Nanobody design against Callosobruchus maculatus thioredoxin

Target, thioredoxin from Callosobruchus maculatus: MVTPVKGKEELESHLRSAGKKLVVVEFYASWCHTCQKMGQKFEEVKNEFPDVIFLKVDVDENVELSQEYEITNMPTYILFKRNEVVGSFTGNKVETLSKLITQKLLGQN

Starting nanobody, numbered sequentially along the chain: QVQLQESGGGLVQAGGSLRLSCTVSGRTLDSLSMGWFRQAAGKGREFVAAMNWNDDTYYHTDSVKGRFTISKDSAKNTMYLQMNSLKPEDTAVYYCAHVLFDIDDPESVGVLNWGQGTQVTVSS

Co-folded model of the target and the binder:
């Protein structure tokens, strides 16, 4: 199950403890129908990439984080490596997300 | 943090006009999606209009679109709601809001935070 995160300090704790691992964070809301569809597929992506850390942030519970990362449309996925943003994707195509994850794992630092 | 302050409400006769302002601080307006909502006495908050970060605009009904116009002034970091041909049923507290959208349904609008509200009263 993808781990939910509440608040900036919890996210930063996950990012610090991730070491070299890629971290993928989904920003979503329960009222967002596209997020519901992608959320099911996001659980499948998690199983495809066992060495990647997967987190989710409910924007209605995390206003500060949503504003910090300038979320405007949902779902949005932000990828971190070594505590820095290395990519993002907003959309409904799970294959695009999987390709982005693969690209970042292949060491395109 | 994004902070929102409405102004421009007041009492107006039916058929009249008002322009509401929402001054944004903490971030530049051009990077935000913003909207207007209203709440009549005894009712829930109702979506009125929104402008996304790409300057596309959305209105709740064609009646609102024909009478109300959402716009912005980037230099003043201020969003506006121009309300024309006002009717008594437009009486409400009007709120500006920092909003989010479902990527596949831009009329599905969520609110990250609200302004304090400004009263608009339309007398018959």
């Amino acid at each position: 199950m993808v781990t939910p995160v509440k608040g900036k300090e919890e996210l930063e704790s996950h990012l610090r403890s991730a070491g070299k691992k890629l971290v993928v964070v989904e920003f979503y809301a329960s009222w967002c129908h596209t997020c519901q569809k992608m959320g099911q597929k996001f659980e499948e992506v998690k199983n495809e990439f066992p060495d990647v850390i997967f987190l989710k942030v409910d924007v209605d519970e995390n206003v500060e984080l949503s504003q910090e990362y300038e979320i405007t449309n949902m779902p949005t996925y932000i990828l971190f490596k070594r505590n820095e943003v290395v990519g993002s994707f907003t959309g409904n195509k799970v294959e695009t997300l999987s390709k982005l994850i693969t690209q970042k794992l292949l060491g395109q630092n | 943090q994004v902070q929102l302050q409405e102004s421009g409400g007041g009492l107006v006769q039916a058929g009249g006009s008002l322009r509401l302002s929402c001054t944004v601080s903490g971030r530049t307006l051009d990077s935000l999606s913003m909207g207007w909502f209203r709440q009549a006495a005894g009712k829930g908050r109702e979506f009125v209009a929104a402008m996304n970060w790409n300057d596309d605009t959305y209105y709740h009904t064609d009646s609102v679109k024909g009478r109300f116009t959402i716009s912005k002034d980037s230099a003043k970091n201020t969003m506006y709601l121009q309300m024309n041909s006002l009717k008594p049923e437009d009486t409400a507290v009007y709120y500006c809001a920092h909003v989010l959208f479902d990527i596949d349904d831009p009329e599905s609008v969520g609110v990250l935070n609200w302004g304090q509200g400004t009263q608009v009263t339309v007398s018959s």

All structures and effects described here are computed, not measured, and real binding may differ.

Step 1. The swaps are p.Ser33Tyr + p.Gly110Glu, in CDR1 and CDR3, and the predicted effect is strongly negative. Binder Ser33 only grazes target Thr72, as Gly110 does target Trp31. The variant cannot be placed reliably, so its contacts are unknown. Either site may lack room for a large side chain. The starting design stays.

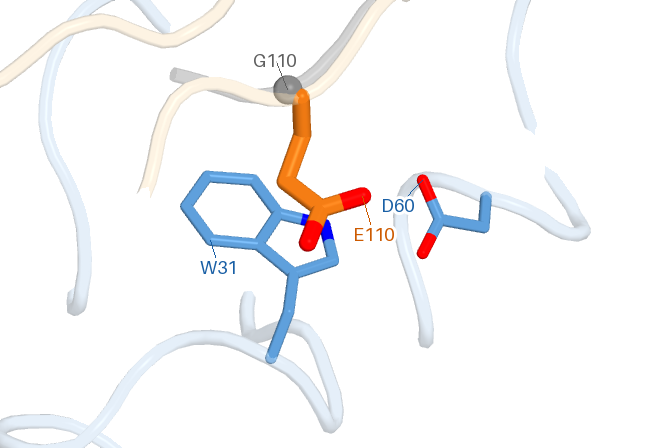
The p.Gly110Glu swap, overlaid on the earlier pose, with the old side chain gray, the new one orange, and target Trp31 and Asp60 blue. The close-ups each come from a single predicted structure, whose polar contacts are dashed; only those that persist from model to model count as bonds in the text.

Step 2. In CDR3, p.Leu100Thr is expected to hurt and is dropped. Leucine lies against target Trp31, Val59, Ile71, Thr72 and Met74, a mostly hydrophobic patch. Threonine hydrogen-bonds to the backbone of Ile71 and Thr72 but packs against only Thr72 and Met74. The new polar bonds apparently do not repay the lost nonpolar contact.

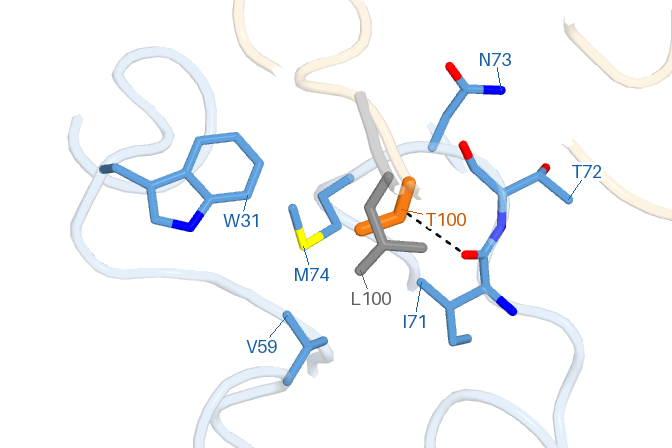
The p.Leu100Thr swap among target Trp31, Val59, Ile71, Thr72 and Met74.

Step 3. The combination p.Ser31Val + p.Leu100Pro + p.Leu112Met is predicted to be very harmful and is discarded. Binder Ser31, in CDR1, is peripheral, whereas Leu100 covers the hydrophobic patch and Leu112, also in CDR3, rests on target Val59, Val63 and Ser66. No dependable complex emerges. Proline could distort the loop, but its effect is not isolated.

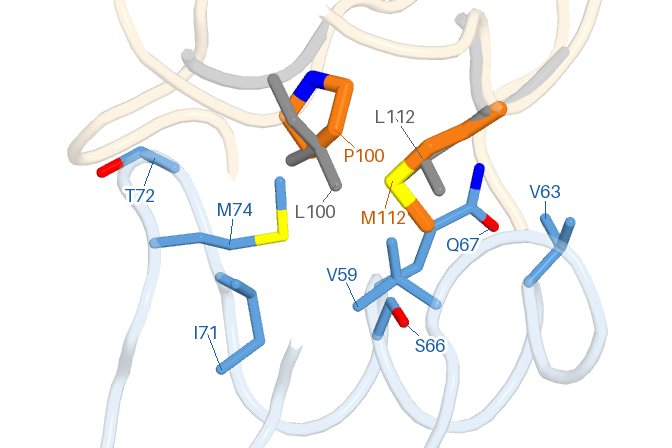
The p.Leu100Pro + p.Leu112Met swaps, overlaid on the earlier pose, near target Val59, Val63, Ser66 and Met74.

Step 4. At the end of CDR3, p.Asn113His has a positive predicted effect and gives the best design so far. Asparagine hydrogen-bonds to target Gln67, while histidine finds no lasting partner. Binder Ser31 and Ser33 settle against target Glu70 and Thr72 respectively, as binder Trp53 leaves Thr72 and Leu112 leaves Ser66. These mixed changes do not clearly explain the gain.

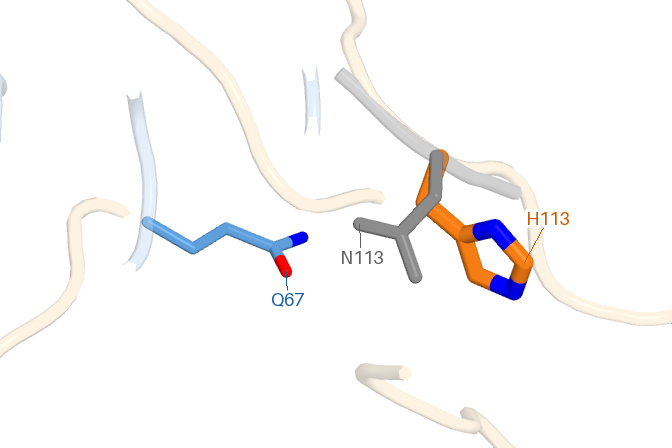
The p.Asn113His swap beside target Gln67.

Step 5. On its own, p.Ser31His is expected to hurt badly, so serine stays. Serine sits against target Glu70, whereas histidine only brushes target Thr72. Binder Arg27 gains a salt bridge to Glu70, and binder Trp53 replaces Ser33 against Thr72. The larger ring may shift CDR1 unfavorably in this particular background.

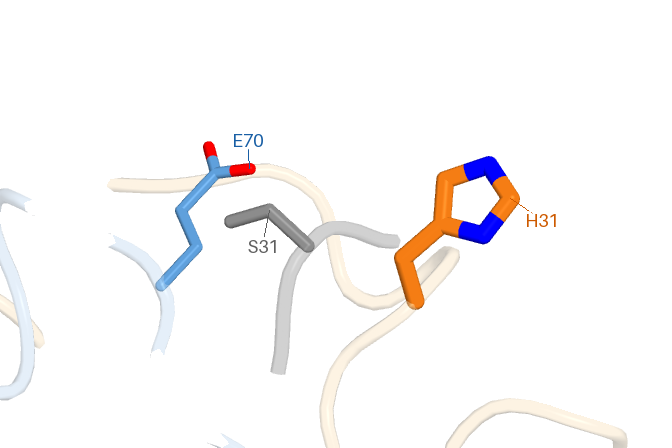
The p.Ser31His swap beside target Glu70.

Step 6. The CDR3 swap p.Ile103Val is predicted to be harmless, but brings no clear gain and is not kept. Both residues touch target Thr34, Asn73, Met74 and Gly91 and form a main-chain hydrogen bond with Met74; valine adds Thr90. Either branched hydrophobic side chain seems to fit.

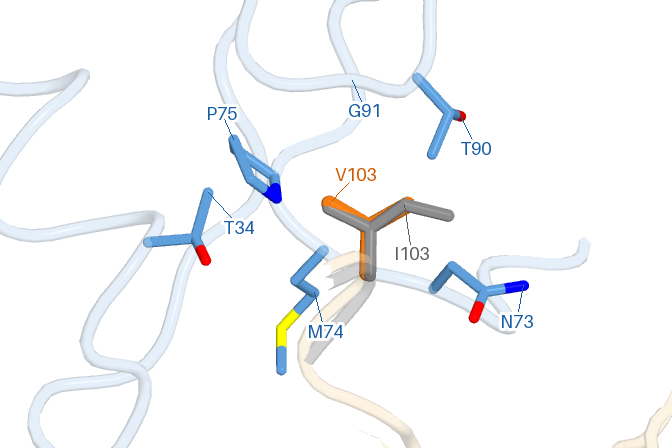
The p.Ile103Val swap among target Thr34, Asn73, Met74, Thr90 and Gly91.

Step 7. For p.Phe101Leu, in CDR3, the predicted effect is strongly negative, and phenylalanine stays. Its backbone hydrogen-bonds to the backbone of target Thr72 and Met74. Leucine could in principle do the same, yet the variant has no trustworthy placement. The bonds alone do not explain this; perhaps the aromatic ring holds the loop in shape.

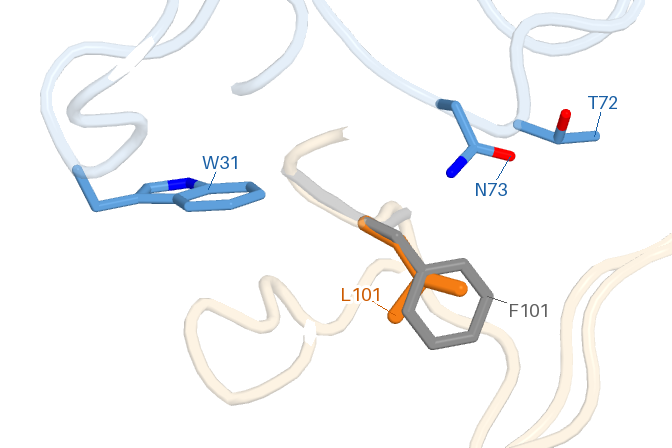
The p.Phe101Leu swap near target Trp31, Thr72 and Asn73.

Step 8. Together, p.Leu100Val + p.Ile103Pro + p.Val109Ile, all in CDR3, are predicted to be harmful and are set aside. Binder Val100 falls short of target Val59 and Ile71. Pro103 retains only target Asn73 and loses the main-chain bond to Met74, consistent with proline having no amide hydrogen. Position 109 skims target Trp31 before and after. The losses at either 100 or 103 could be responsible.

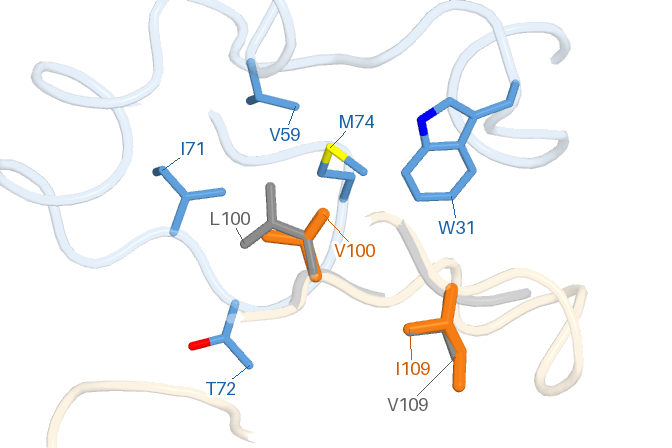
The p.Leu100Val + p.Val109Ile swaps with target Trp31, Val59, Ile71, Thr72 and Met74.

Step 9. The set p.Asn52Lys + p.Leu100Val + p.Ser108Pro is expected to hurt greatly and is dropped. Binder Asn52, in CDR2, lightly touches target Thr72 and Asn73, and Ser108, in CDR3, just reaches target Trp31. The variant has no reliable arrangement to inspect. Shortening Leu100 may again uncover the hydrophobic patch, though the added charge or proline could also contribute.

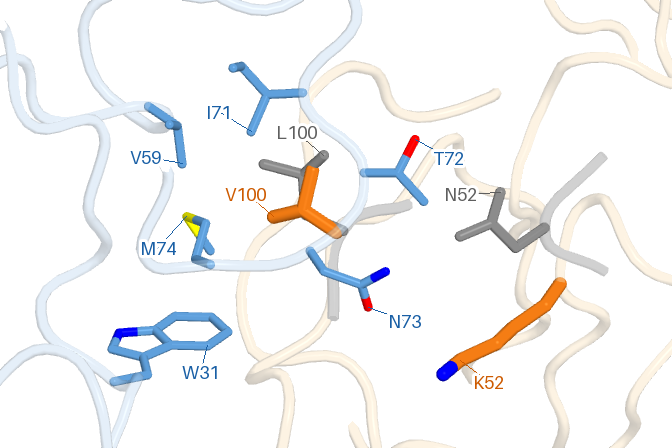
The p.Asn52Lys + p.Leu100Val swaps near target Trp31, Val59, Thr72 and Asn73.

Step 10. With p.Val111Leu + p.Leu112Ala in CDR3, the predicted effect is strongly negative, and neither is kept. Position 111 loses its faint contact with target Asp60. Leu112 lies against target Val59 and Val63, whereas alanine scarcely reaches Val63 and Ser66. Binder His98 also trades its hydrogen bond with target Gln67 for one to the Ile71 backbone. Lost hydrophobic cover on the two target valines is a plausible cause.

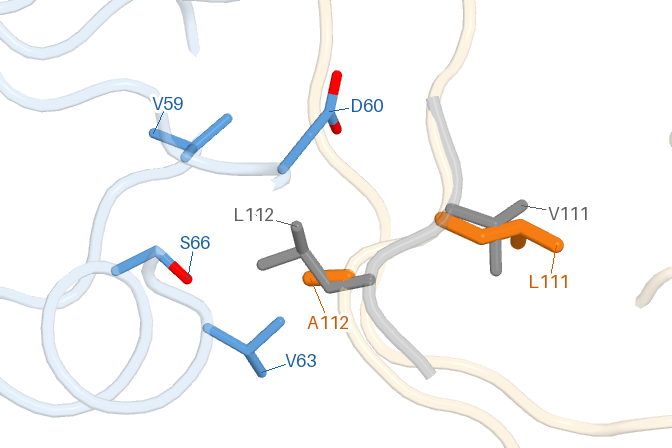
The p.Val111Leu + p.Leu112Ala swaps beside target Val59, Asp60, Val63 and Ser66.

Step 11. The CDR3 pair p.Asp104Leu + p.His113Asn is predicted to be helpful and becomes the best design so far. Leu104 keeps aspartate's packing against target Thr34 and Asn92 without its hydrogen bond to Asn92. The restored Asn113 only grazes target Gln67. Since this reverses step 4, Leu104 is the sole difference from the start and accounts for the gain over that design. An uncharged side chain may be less costly to bury here.

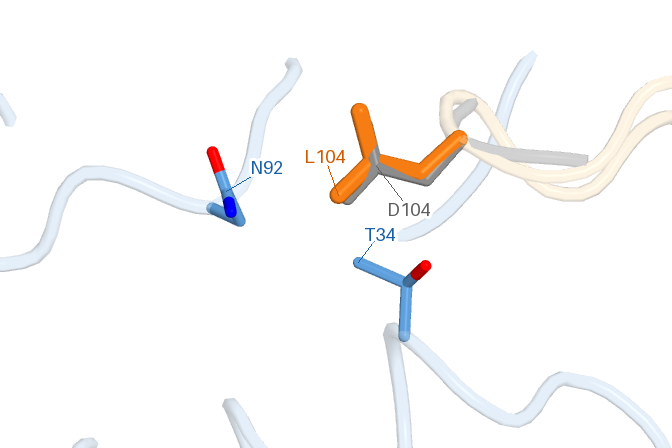
The p.Asp104Leu swap beside target Thr34 and Asn92.

Step 12. The swaps p.Ser31His + p.Ser33Thr + p.Ile103Val are expected to help, and all are carried forward. His31 and Thr33 keep the serines' contacts with target Glu70 and Thr72. Val103 gives up target Thr34 for Thr90 and Gly91 while holding Asn73 and Met74. Binder Arg27 gains packing and a salt bridge with Glu70, and Leu112 regains target Ser66. Histidine now rests on Glu70, unlike in step 5, suggesting that its effect depends on the surrounding sequence. No single swap can take the credit.

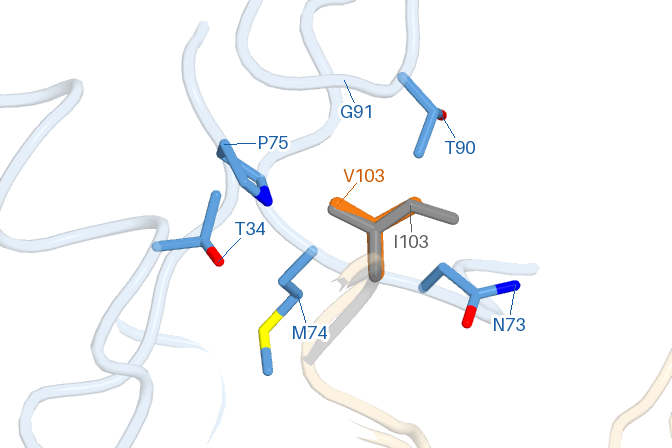
The p.Ile103Val swap with target Thr34, Asn73, Met74, Pro75, Thr90 and Gly91.

Step 13. For p.Tyr59Leu + p.Leu104Tyr, the predicted effect is negative, and the step 12 design stands. Binder position 59, in CDR2, loses a marginal contact with target Asn73. Tyr104 keeps target Thr34 and Asn92 and adds Gly91, which binder Val103 gives up. Binder His31 gains a hydrogen bond to target Glu70, but Arg27 loses its salt bridge there. Tyrosine may crowd its neighbor, although the swaps are not separated.

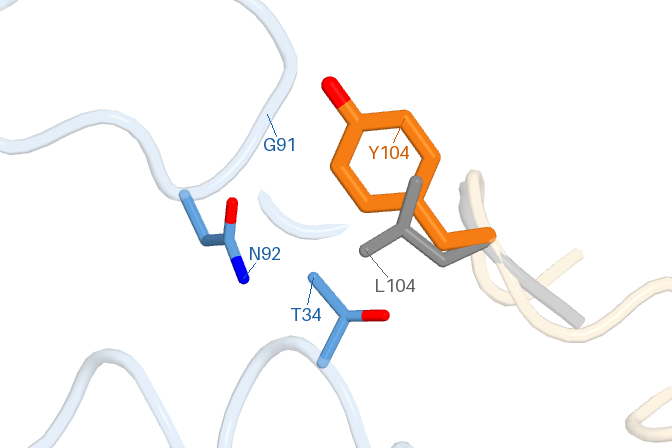
The p.Leu104Tyr swap near target Thr34, Gly91 and Asn92.

Step 14. In CDR3, p.Ser108Met + p.Gly110Asn is predicted to be very harmful and is discarded. Ser108 by now sits against target Trp31, which Gly110 just brushes. The variant yields no credible complex. Space beside the tryptophan may be tight, or the loop may need glycine's flexibility.

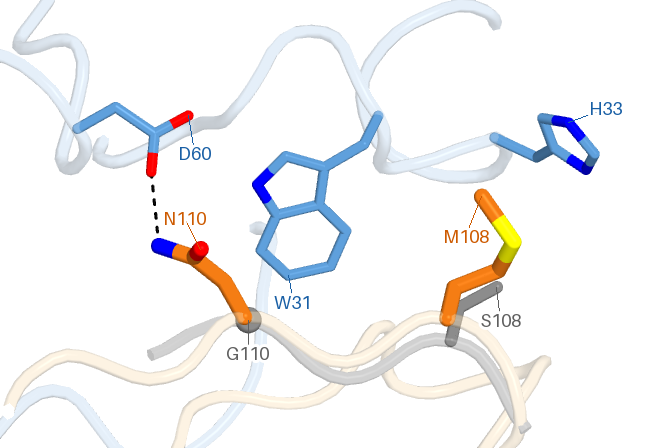
The p.Ser108Met + p.Gly110Asn swaps near target Trp31, His33 and Asp60.

Step 15. Combining p.Asn52Thr + p.Phe101Leu + p.Val103Ala is expected to hurt severely, and none is retained. Beforehand, Asn52 rests on target Thr72, Phe101 pairs with the target backbone, and Val103 covers target Asn73, Met74, Thr90 and Gly91. The new contacts cannot be determined with confidence. Step 7 suggests that losing phenylalanine could be enough.

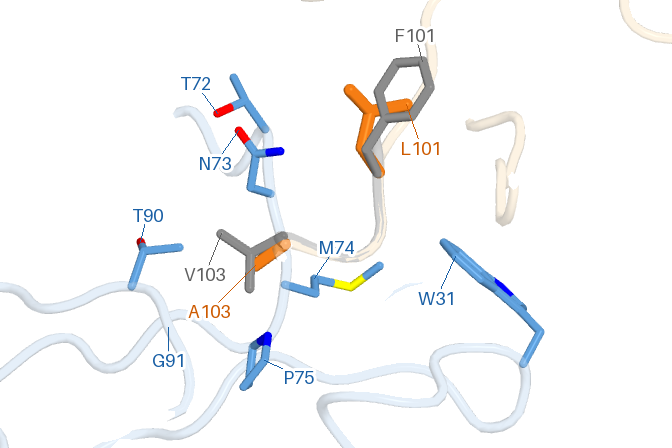
The p.Phe101Leu + p.Val103Ala swaps among target Thr72, Asn73, Met74, Thr90 and Gly91.

Step 16. The CDR3 set p.Leu100Asn + p.Leu104Val + p.Ser108Phe has a strongly negative predicted effect and is dropped. It puts a polar amide at the hydrophobic patch, shortens the side chain facing target Thr34 and Asn92, and adds bulk beside target Trp31. Any of these could matter, and no reliable placement is available to distinguish them.

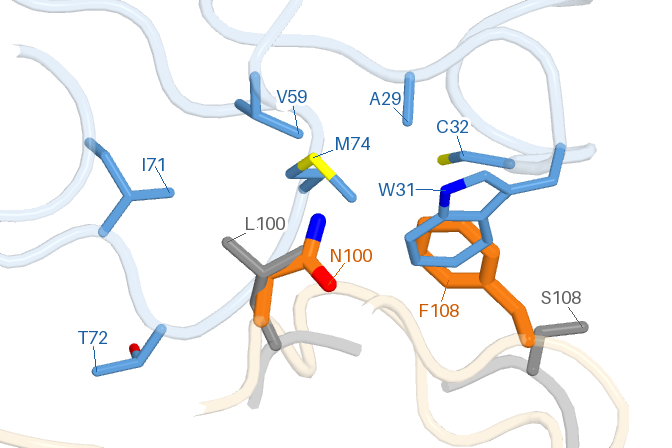
The p.Leu100Asn + p.Ser108Phe swaps, overlaid on the earlier pose, near target Trp31, Val59, Ile71 and Met74.

Step 17. In CDR1, p.Leu32Ile is predicted to be harmful, so leucine stays. Leucine only skims target Glu70 and Thr72. Isoleucine packs against Glu70, and binder His31 gains a hydrogen bond there, but binder His98 and Asn113 both lose theirs to target Gln67. The closer local fit seems to come at a greater cost elsewhere.

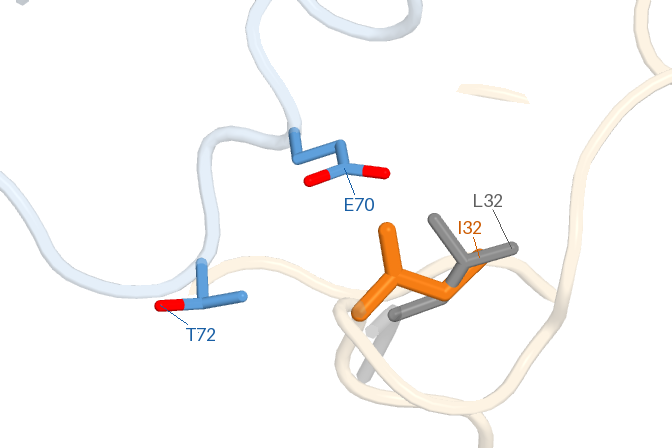
The p.Leu32Ile swap beside target Glu70 and Thr72.

The best design overall comes from step 12. It carries p.Ser31His + p.Ser33Thr + p.Ile103Val + p.Asp104Leu, with a strongly positive predicted effect relative to the start and a confidently modelled interface.

Final sequence: QVQLQESGGGLVQAGGSLRLSCTVSGRTLDHLTMGWFRQAAGKGREFVAAMNWNDDTYYHTDSVKGRFTISKDSAKNTMYLQMNSLKPEDTAVYYCAHVLFDVLDPESVGVLNWGQGTQVTVSS

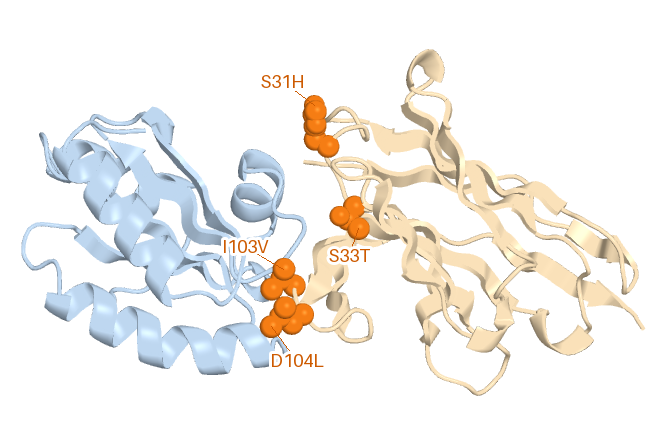
The whole final complex, with the target pale blue, the binder pale orange and the side chains that differ from the start as orange spheres.

The predictions favor a binder whose CDR3 carries the interface, with positions 101 and 103 pairing with the target backbone at Thr72 and Met74. They prefer leucine at 100 for the patch around target Trp31, Val59 and Ile71, phenylalanine at 101, valine or isoleucine at 103, and leucine over aspartate at 104. Binder Leu112 supplies hydrophobic cover for target Val59 and Val63. Binder Asp102 hydrogen-bonds to target His33 and Thr34, though no step varies it.

Around this core, the favored design places Arg27 and His31 at target Glu70 and Thr33 at target Thr72, while His98 and Asn113 hydrogen-bond to target Gln67. His31 is favored only in combination with other swaps. The predictions argue against threonine at binder position 100, leucine at 101 and isoleucine at 32. Less directly, because the evidence comes from combined swaps, they also disfavor other short side chains at 100, alanine at 112, new prolines in CDR3 and larger residues at 108 and 110.